# Fitting a helical minibinder to a DUF3284 protein

The site on this DUF3284 domain-containing protein from Bacillota mixes aromatic and aliphatic side chains with lysines and polar groups, spread over helices, strands and a loop. A binder has to cover the greasy patches without stranding the polar atoms between them.

Target: MVTNEIYIQQTPDVIYAYLEKELCKAFSCQPGQLLGKKITHTQKIYGKSIEMDQEVTERVRGESLAFVSVYGQDSLVVRYQILADEEGWSRVILTESADSTNKFKSLNYKLFSLPVLRNVGKKKLYRKLTALKLSLEKE

Starting binder, 76 residues: MLEKLISLLKKIIDWILALNNDDPKGTEKNYHEIDSDVSKIRKEFKEDPNPNPEQLIMFKLLASLFEPIVFVFLQN

Predicted complex (target, then binder):
């Protein structure tokens, strides 16, 4: 499990609405259809096509959104959580949790808590959160 | 075989360190080299009727460390 967070000068409802809209675009559906919605998504990384099955697993208005990506025996749960701060703005927490049905891979996912791999993961999350912040504070 | 597995471990560690240092040219080249080595070693074990069990376990652990990094850490 890797987590990172960012402060955004927008209310939780504004941030949630933005994230929900982006997720609806990605899953090609309306907000009311989002929970449990499944798609197949392909991403090309290092010239390799990675075909993933994705499902929206959590939708709590104004509070959280989550989905799982499955690639073969491996899964990655991605969760956004939005918390109000003292001034009515927001702290957004992004968490990614990997697992596998393969016993050798499951053992190695414990090694993903090692400082170097943890830092790689935190940098990825920071880039995602920074892009979110820029999109929401751009007007 | 043991020498190949030690070399593979070193390459995987170097790749992980390069990922942490944000060197995108080096990280893609390193990935392809490791992927090629994993494929060759897997073929050698597949063709060996009596493989050393400790080396086979070591290989499975190294491959299981390497293969999911792209999915877990590099997807958008």
């Amino acid at each position: 499990m890797v987590t990172n967070e960012i402060y955004i000068q927008q209310t939780p409802d504004v941030i949630y609405a933005y994230l929900e809209k982006e997720l609806c675009k990605a899953f090609s559906c309306q907000p009311g259809q989002l929970l449990g919605k499944k798609i197949t998504h392909t991403q090309k990384i290092y010239g390799k096509s990675i075909e993933m099955d994705q499902e929206v697993t959590e939708r709590v208005r104004g509070e959280s959104l989550a989905f799982v990506s499955v690639y073969g025996q491996d899964s990655l749960v991605v969760r956004y959580q939005i918390l109000a701060d003292e001034e009515g703005w927001s702290r957004v927490i992004l968490t990614e949790s990997a697992d596998s049905t393969n016993k050798f891979k499951s053992l190695n996912y414990k090694l993903f808590s090692l400082p170097v791999l943890r830092n790689v993961g935190k940098k990825k999350l920071y880039r995602k959160l920074t892009a979110l912040k820029l999109s929401l504070e751009k007007e | 075989m043991l020498e190949k597995l030690i070399s593979l471990l070193k390459k995987i560690i170097d790749w992980i360190l390069a990922l942490n240092n944000d060197d995108p040219k080096g990280t893609e080249k390193n990935y392809h080299e490791i992927d090629s080595d994993v494929s060759k070693i897997r073929k050698e074990f597949k063709e060996d009727p009596n493989p050393n069990p400790e080396q086979l376990i070591m290989f499975k652990l190294l491959a299981s460390l390497f293969e999911p990094i792209v999915f877990v850490f590099l997807q958008n």

All structures and outcomes described here were computed, and none was measured. Each trial made substitutions in the binder, starting from the running best.

## The third helix against the target's helical face

Carrying L61->Y/P68->N/N76->H, the complex was predicted to be more stable than with the starting binder, and this variant became the running best. Y61 kept the leucine's contact with target F104 and also reached L107. P68 had rested on target Y109, whereas N68 also met K105 and F112 and hydrogen-bonded to the K105 backbone. Terminal H76 added packing on target Q43. Any of these could have contributed.

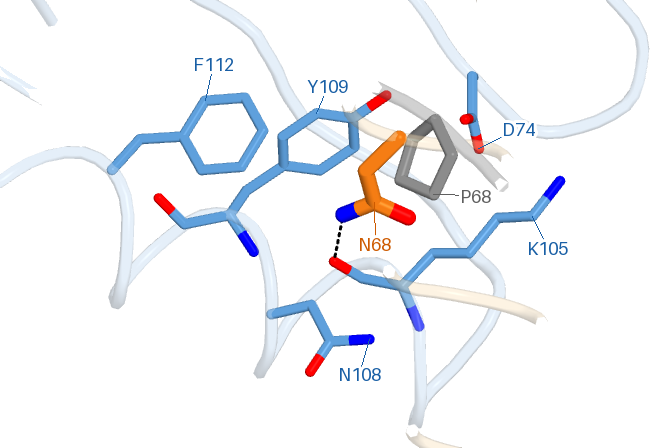
P68->N beside target K105, N108, Y109 and F112, with the old side chain gray, the new one orange and target residues blue. Each close-up shows one of several predicted models, with close polar atoms joined by dashes; the description keeps to bonds found in a majority of the models.

K60->R/E67->D weakened predicted binding. Arginine lay on target F104 as lysine had, and aspartate preserved the salt bridge to target K105, so the contacts did not explain the loss.

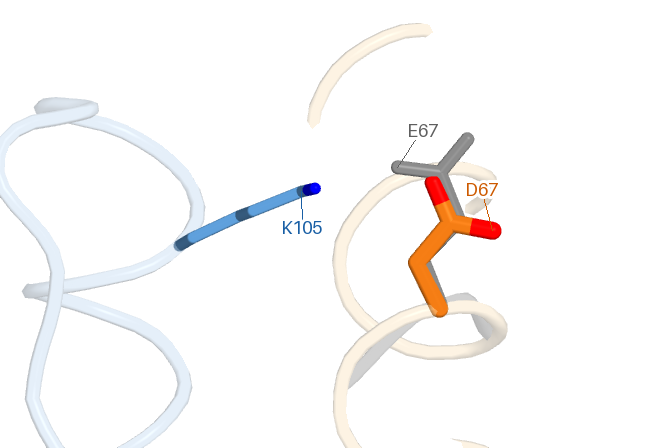
E67->D beside target K105.

The S64->T variant was predicted to bind far less strongly than the running best. Both residues sat against target F104 and K105, but binder E67 lost its packing on K105. The added methyl group probably crowded a close approach between helices.

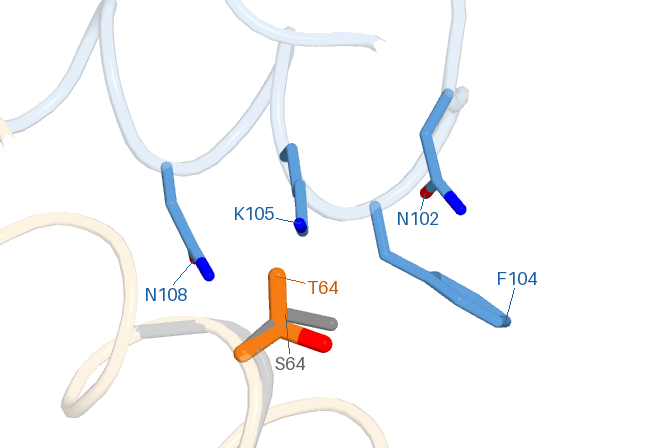
S64->T with target N102, F104, K105 and N108.

The modelled grip of the N68->S variant loosened. Serine still touched target Y109 and F112, but hydrogen-bonded to N108 instead of the K105 backbone. It may have been too short to replace the amide's link.

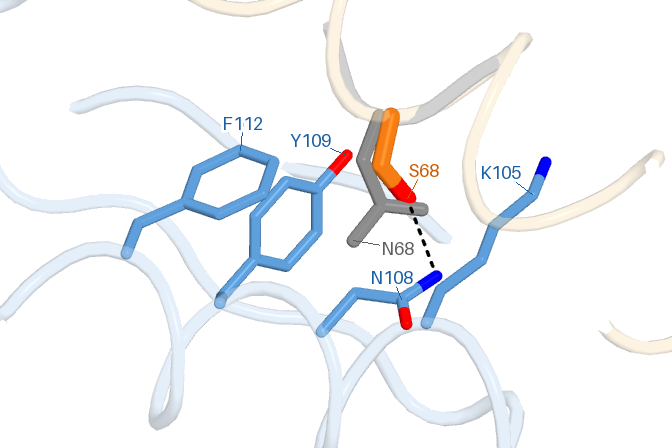
N68->S with target K105, N108, Y109 and F112.

## The binder's C-terminal end, between strands and helices

Once N68->M/F71->Y/Q75->L was introduced, the binder became much weaker in the prediction. Binder F71 had nestled among target S69, Y71, D74, S75 and L76. The tyrosine replacing it hydrogen-bonded to the S69 and L76 backbones, and L75 spread from target M52 onto Q43, I45 and I50. M68, however, gave up the bond to target K105. The new contacts did not rescue the combination, and no single substitution could be blamed.

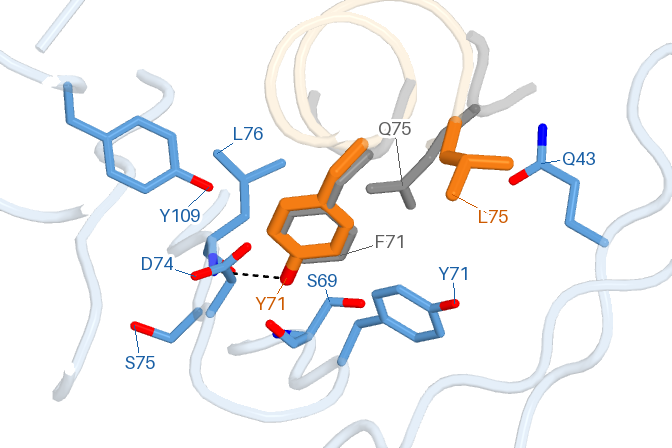
F71->Y/Q75->L with target Q43, S69, Y71, D74, S75, L76 and Y109.

F71->I appeared to compromise computed binding severely. Isoleucine retained target Y71 and D74 but lost S69, S75 and L76. A short, branched side chain apparently could not fill the space occupied by the flat ring.

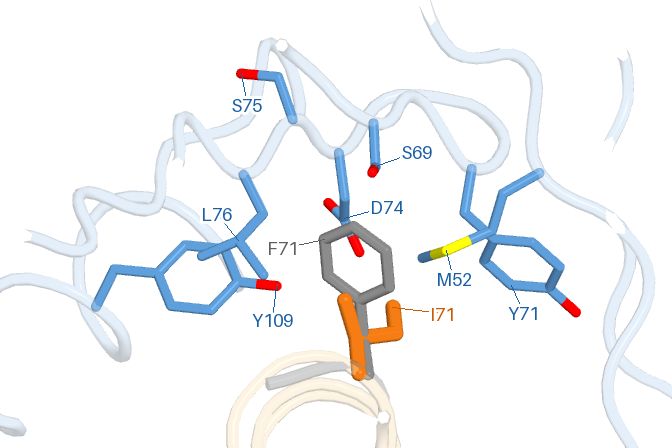
F71->I with target M52, S69, Y71, D74, S75, L76 and Y109.

With Y61->F/F71->H, the modelled complex appeared far less stable than that of the running best. F61 held target F104 but lost L107. H71 kept most of the phenylalanine's neighbors, lost target S69 and hydrogen-bonded to Y109. A smaller, polar ring may have suited this pocket poorly, although position 61 could have shared the cost.

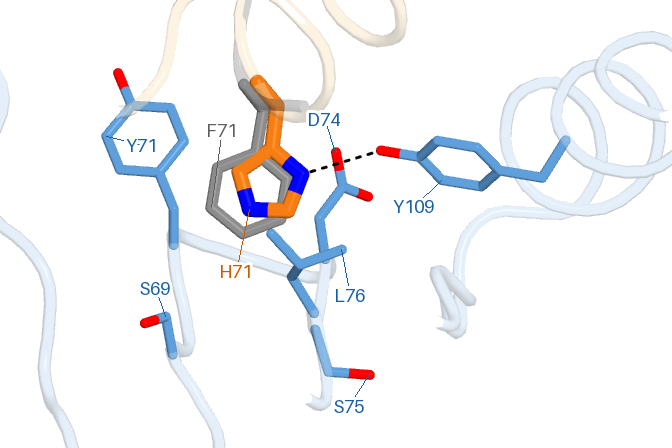
F71->H with target S69, Y71, D74, S75, L76 and Y109.

F73->K greatly weakened predicted binding. The phenylalanine had covered target F112, L117, V120 and G121. Lysine stayed on most of this patch, trading packing on L117 for a hydrogen bond to its backbone. That bond probably could not pay for placing a charge in such nonpolar surroundings.

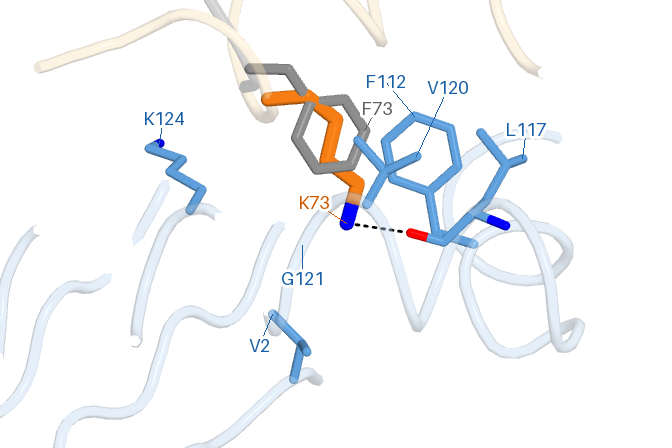
F73->K with target F112, L117, V120, G121 and K124.

## Along the third helix and across to the second

The S64->G variant was predicted to bind more strongly, and it became the running best. Serine had packed against target F104 and K105, while glycine only grazed K105 and N108. Binder V72 gained contact with target L76. Glycine usually costs helix stability, but together with the threonine result, this suggested that clearance mattered more here than side-chain contact.

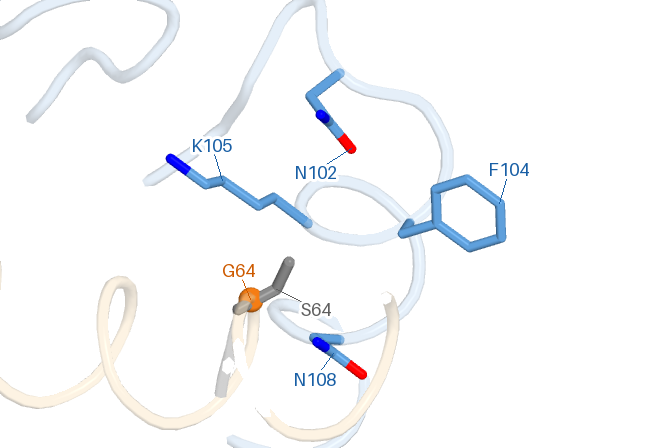
S64->G with target N102, F104, K105 and N108.

The computed grip of the K60->R/F71->L/L74->K variant loosened sharply. R60 remained on target F104. L71 reached target M52 but lost S69, S75 and L76, while K74 kept target Y46 and lost I45. Poorer hydrophobic packing at both 71 and 74 was a plausible cause.

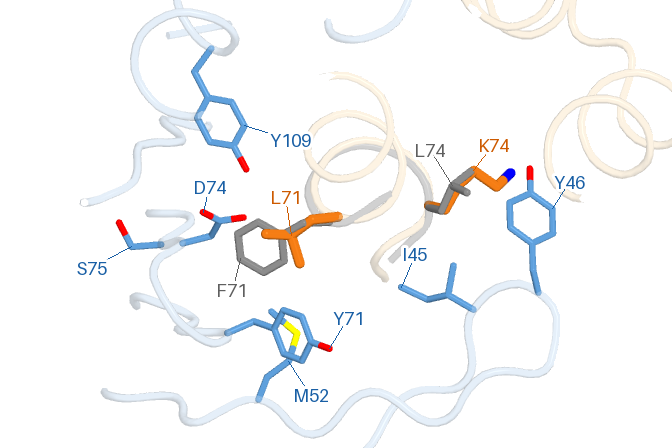
F71->L/L74->K with target I45, Y46, M52, Y71, D74, S75 and Y109.

Once T27->I/D35->Y was introduced in the second helix, the binder became tighter in the prediction, and both substitutions were carried forward. Position 27 only brushed target Y46 before and after. Y35 replaced a salt bridge to target K48 with packing against that lysine. A ring can shelter lysine's hydrocarbon stem, which may have been worth more than the ion pair, but the two substitutions were not separated.

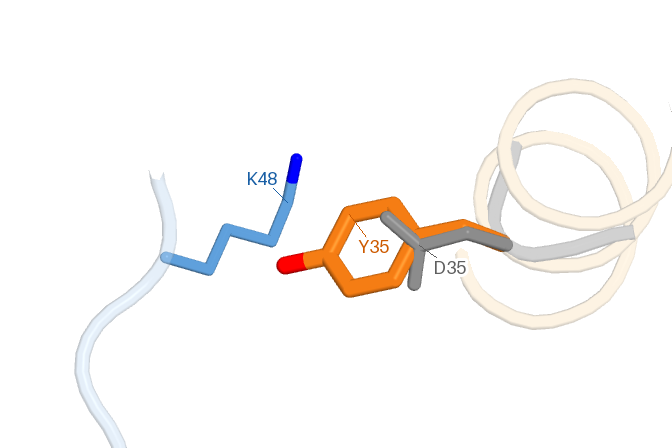
D35->Y beside target K48.

N68->A appeared to compromise modelled binding. Alanine still touched target Y109 and F112 but lost both the packing and the backbone hydrogen bond at K105. As with serine, the result pointed to the value of that link.

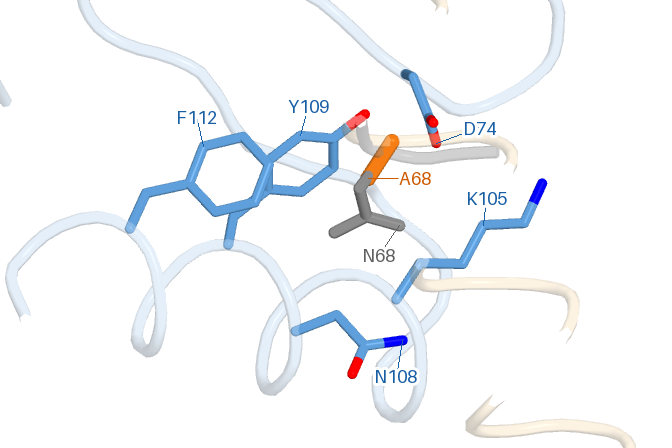
N68->A with target K105, N108, Y109 and F112.

Carrying L65->W/F71->Q, the complex was predicted to be far less stable. W65 kept target N108 and exchanged L111 for L117, while binder I16 lost target V116. Q71 retained only D74 of the ring's target partners. The vacated pocket fitted the earlier losses at 71, though the bulky tryptophan may also have interfered.

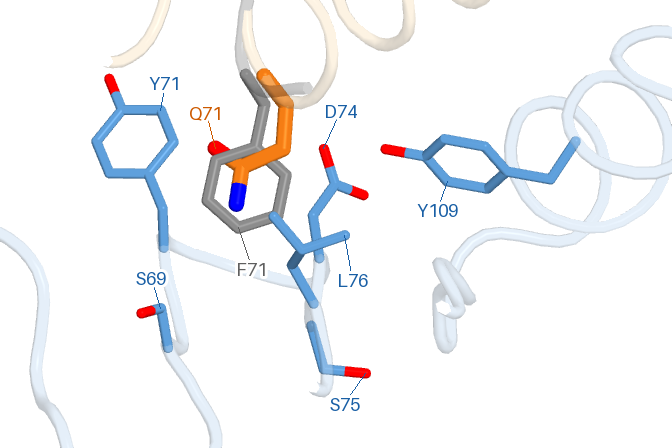
F71->Q with target S69, Y71, D74, S75, L76 and Y109.

## The tail, the first helix and the surroundings of target F104

Q75->I left predicted binding essentially unchanged and was not kept. Isoleucine added target I45 and I50 to the glutamine's contact with M52, and took over a backbone hydrogen bond to Q43 from binder H76. The tail seemed to rearrange without net benefit.

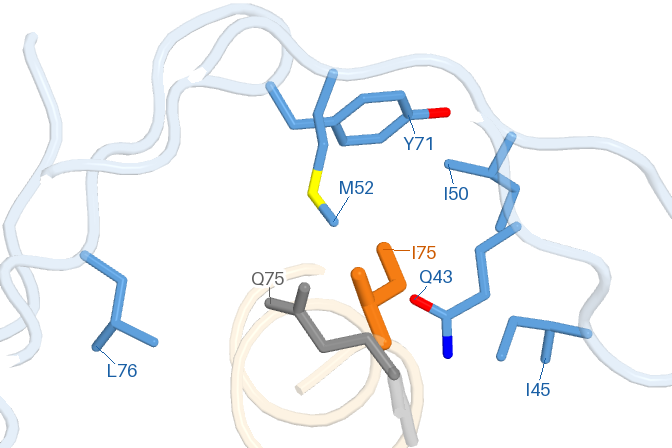
Q75->I with target Q43, I45, I50, M52, Y71 and L76.

The N20->T variant was predicted to bind about as strongly as the running best, which stayed in place. Threonine kept the backbone hydrogen bond to target K123 but lost packing on V116 and V120 and a hydrogen bond to N119. Those first-helix contacts apparently contributed little.

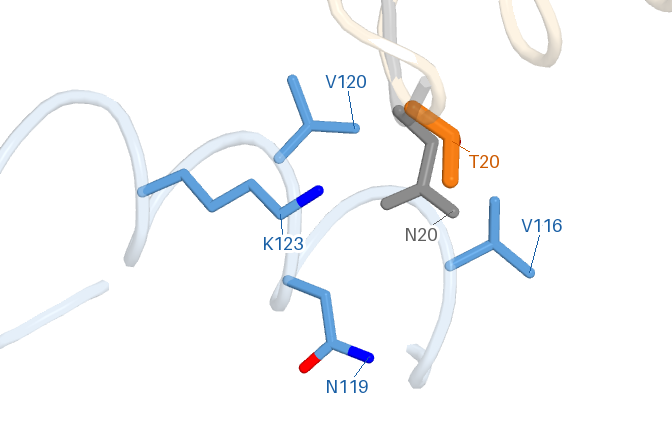
N20->T with target V116, N119, V120 and K123.

The modelled grip of the I27->T/Y35->D/Y61->L variant loosened. With these starting residues restored, T27 remained at the fringe of target Y46, D35 scarcely met K48, and L61 kept F104 but lost L107. This was consistent with useful packing by the tyrosines, without isolating either.

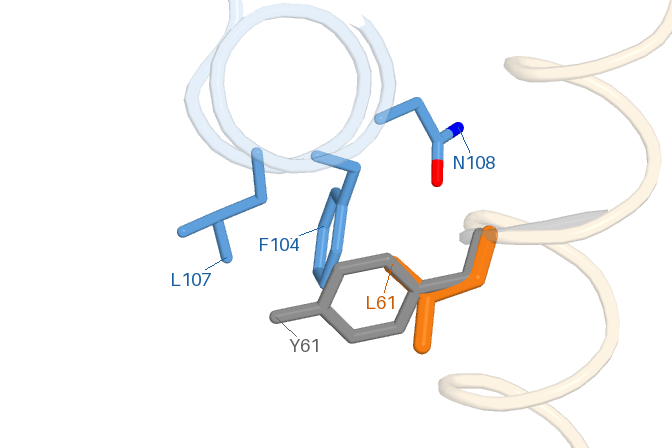
Y61->L with target F104, L107 and N108.

Once I57->V was introduced, the binder became neither appreciably tighter nor weaker in the prediction, and I57 was retained. Both side chains only skimmed target F104, so removing a methyl group probably cost little.

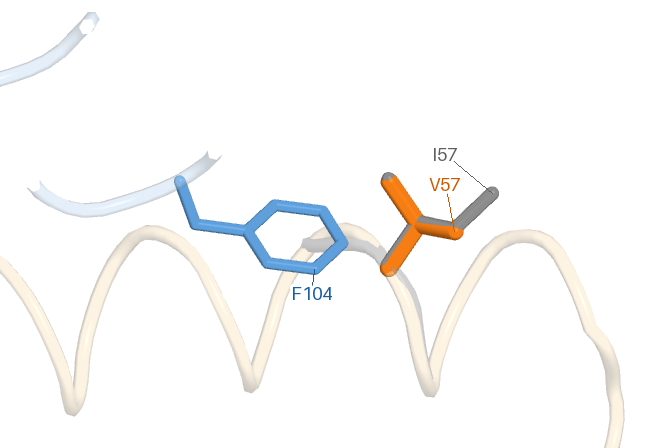
I57->V beside target F104.

K60->F/G64->T/E67->A appeared to compromise computed binding severely. F60 lay on target F104 as lysine had, T64 pressed on K105 where glycine had left room, and A67 lost the salt bridge to K105. Binder Y61 also came off target F104 and L107. Crowding at 64 would match the earlier threonine result, but the lost charge could also have mattered.

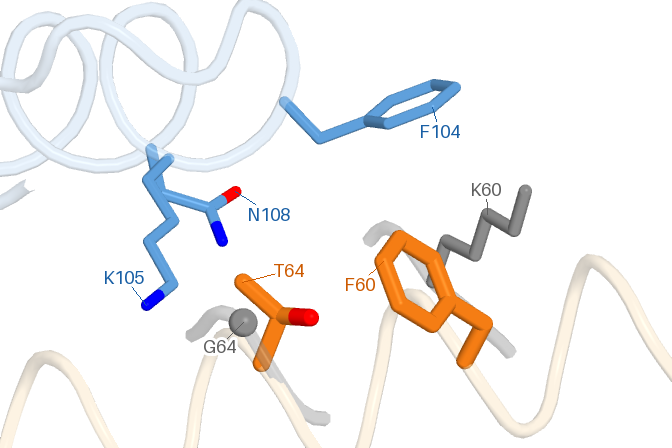
K60->F/G64->T with target F104, K105 and N108.

## What the target asks of a binder

The best design overall carried T27->I/D35->Y/L61->Y/S64->G/P68->N/N76->H. It was predicted to bind far better than the starting binder, with a confidently modelled interface.

Final binder: MLEKLISLLKKIIDWILALNNDDPKGIEKNYHEIYSDVSKIRKEFKEDPNPNPEQLIMFKYLAGLFENIVFVFLQH

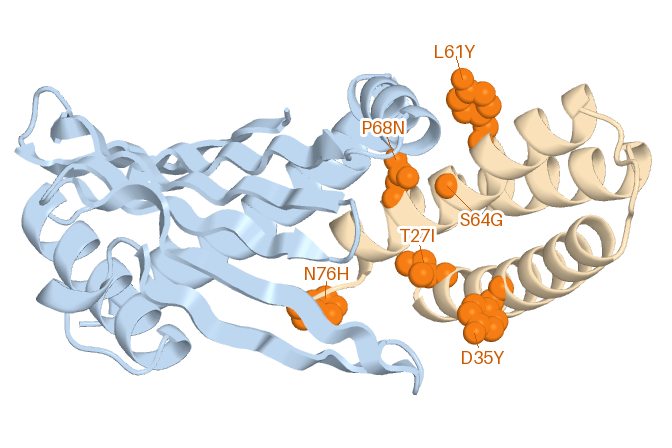
The final complex, with the target pale blue, the binder pale orange and side chains that differ from the start shown as orange spheres.

The predictions favored an interface carried by the binder's third helix. They called for phenylalanine at 71, against target Y71 and its strand neighbors, and at 73, on target F112, V120 and G121. At 68 they favored asparagine, whose amide reached the target K105 backbone, and at 64 they favored glycine over serine, and serine over threonine.

Tyrosines at binder positions 35 and 61, lying on target K48 and on F104 and L107 respectively, were favored only as parts of combinations. Evidence for keeping binder E67 by target K105 and binder L74 on target I45 was similarly indirect. Binder positions 20, 57 and 75 tolerated the substitutions tried.

The predictions argued against bulk at 64, a charge at 73, a shortened side chain at 68 and replacing the phenylalanine at 71. Extra contacts alone did not ensure better predicted binding.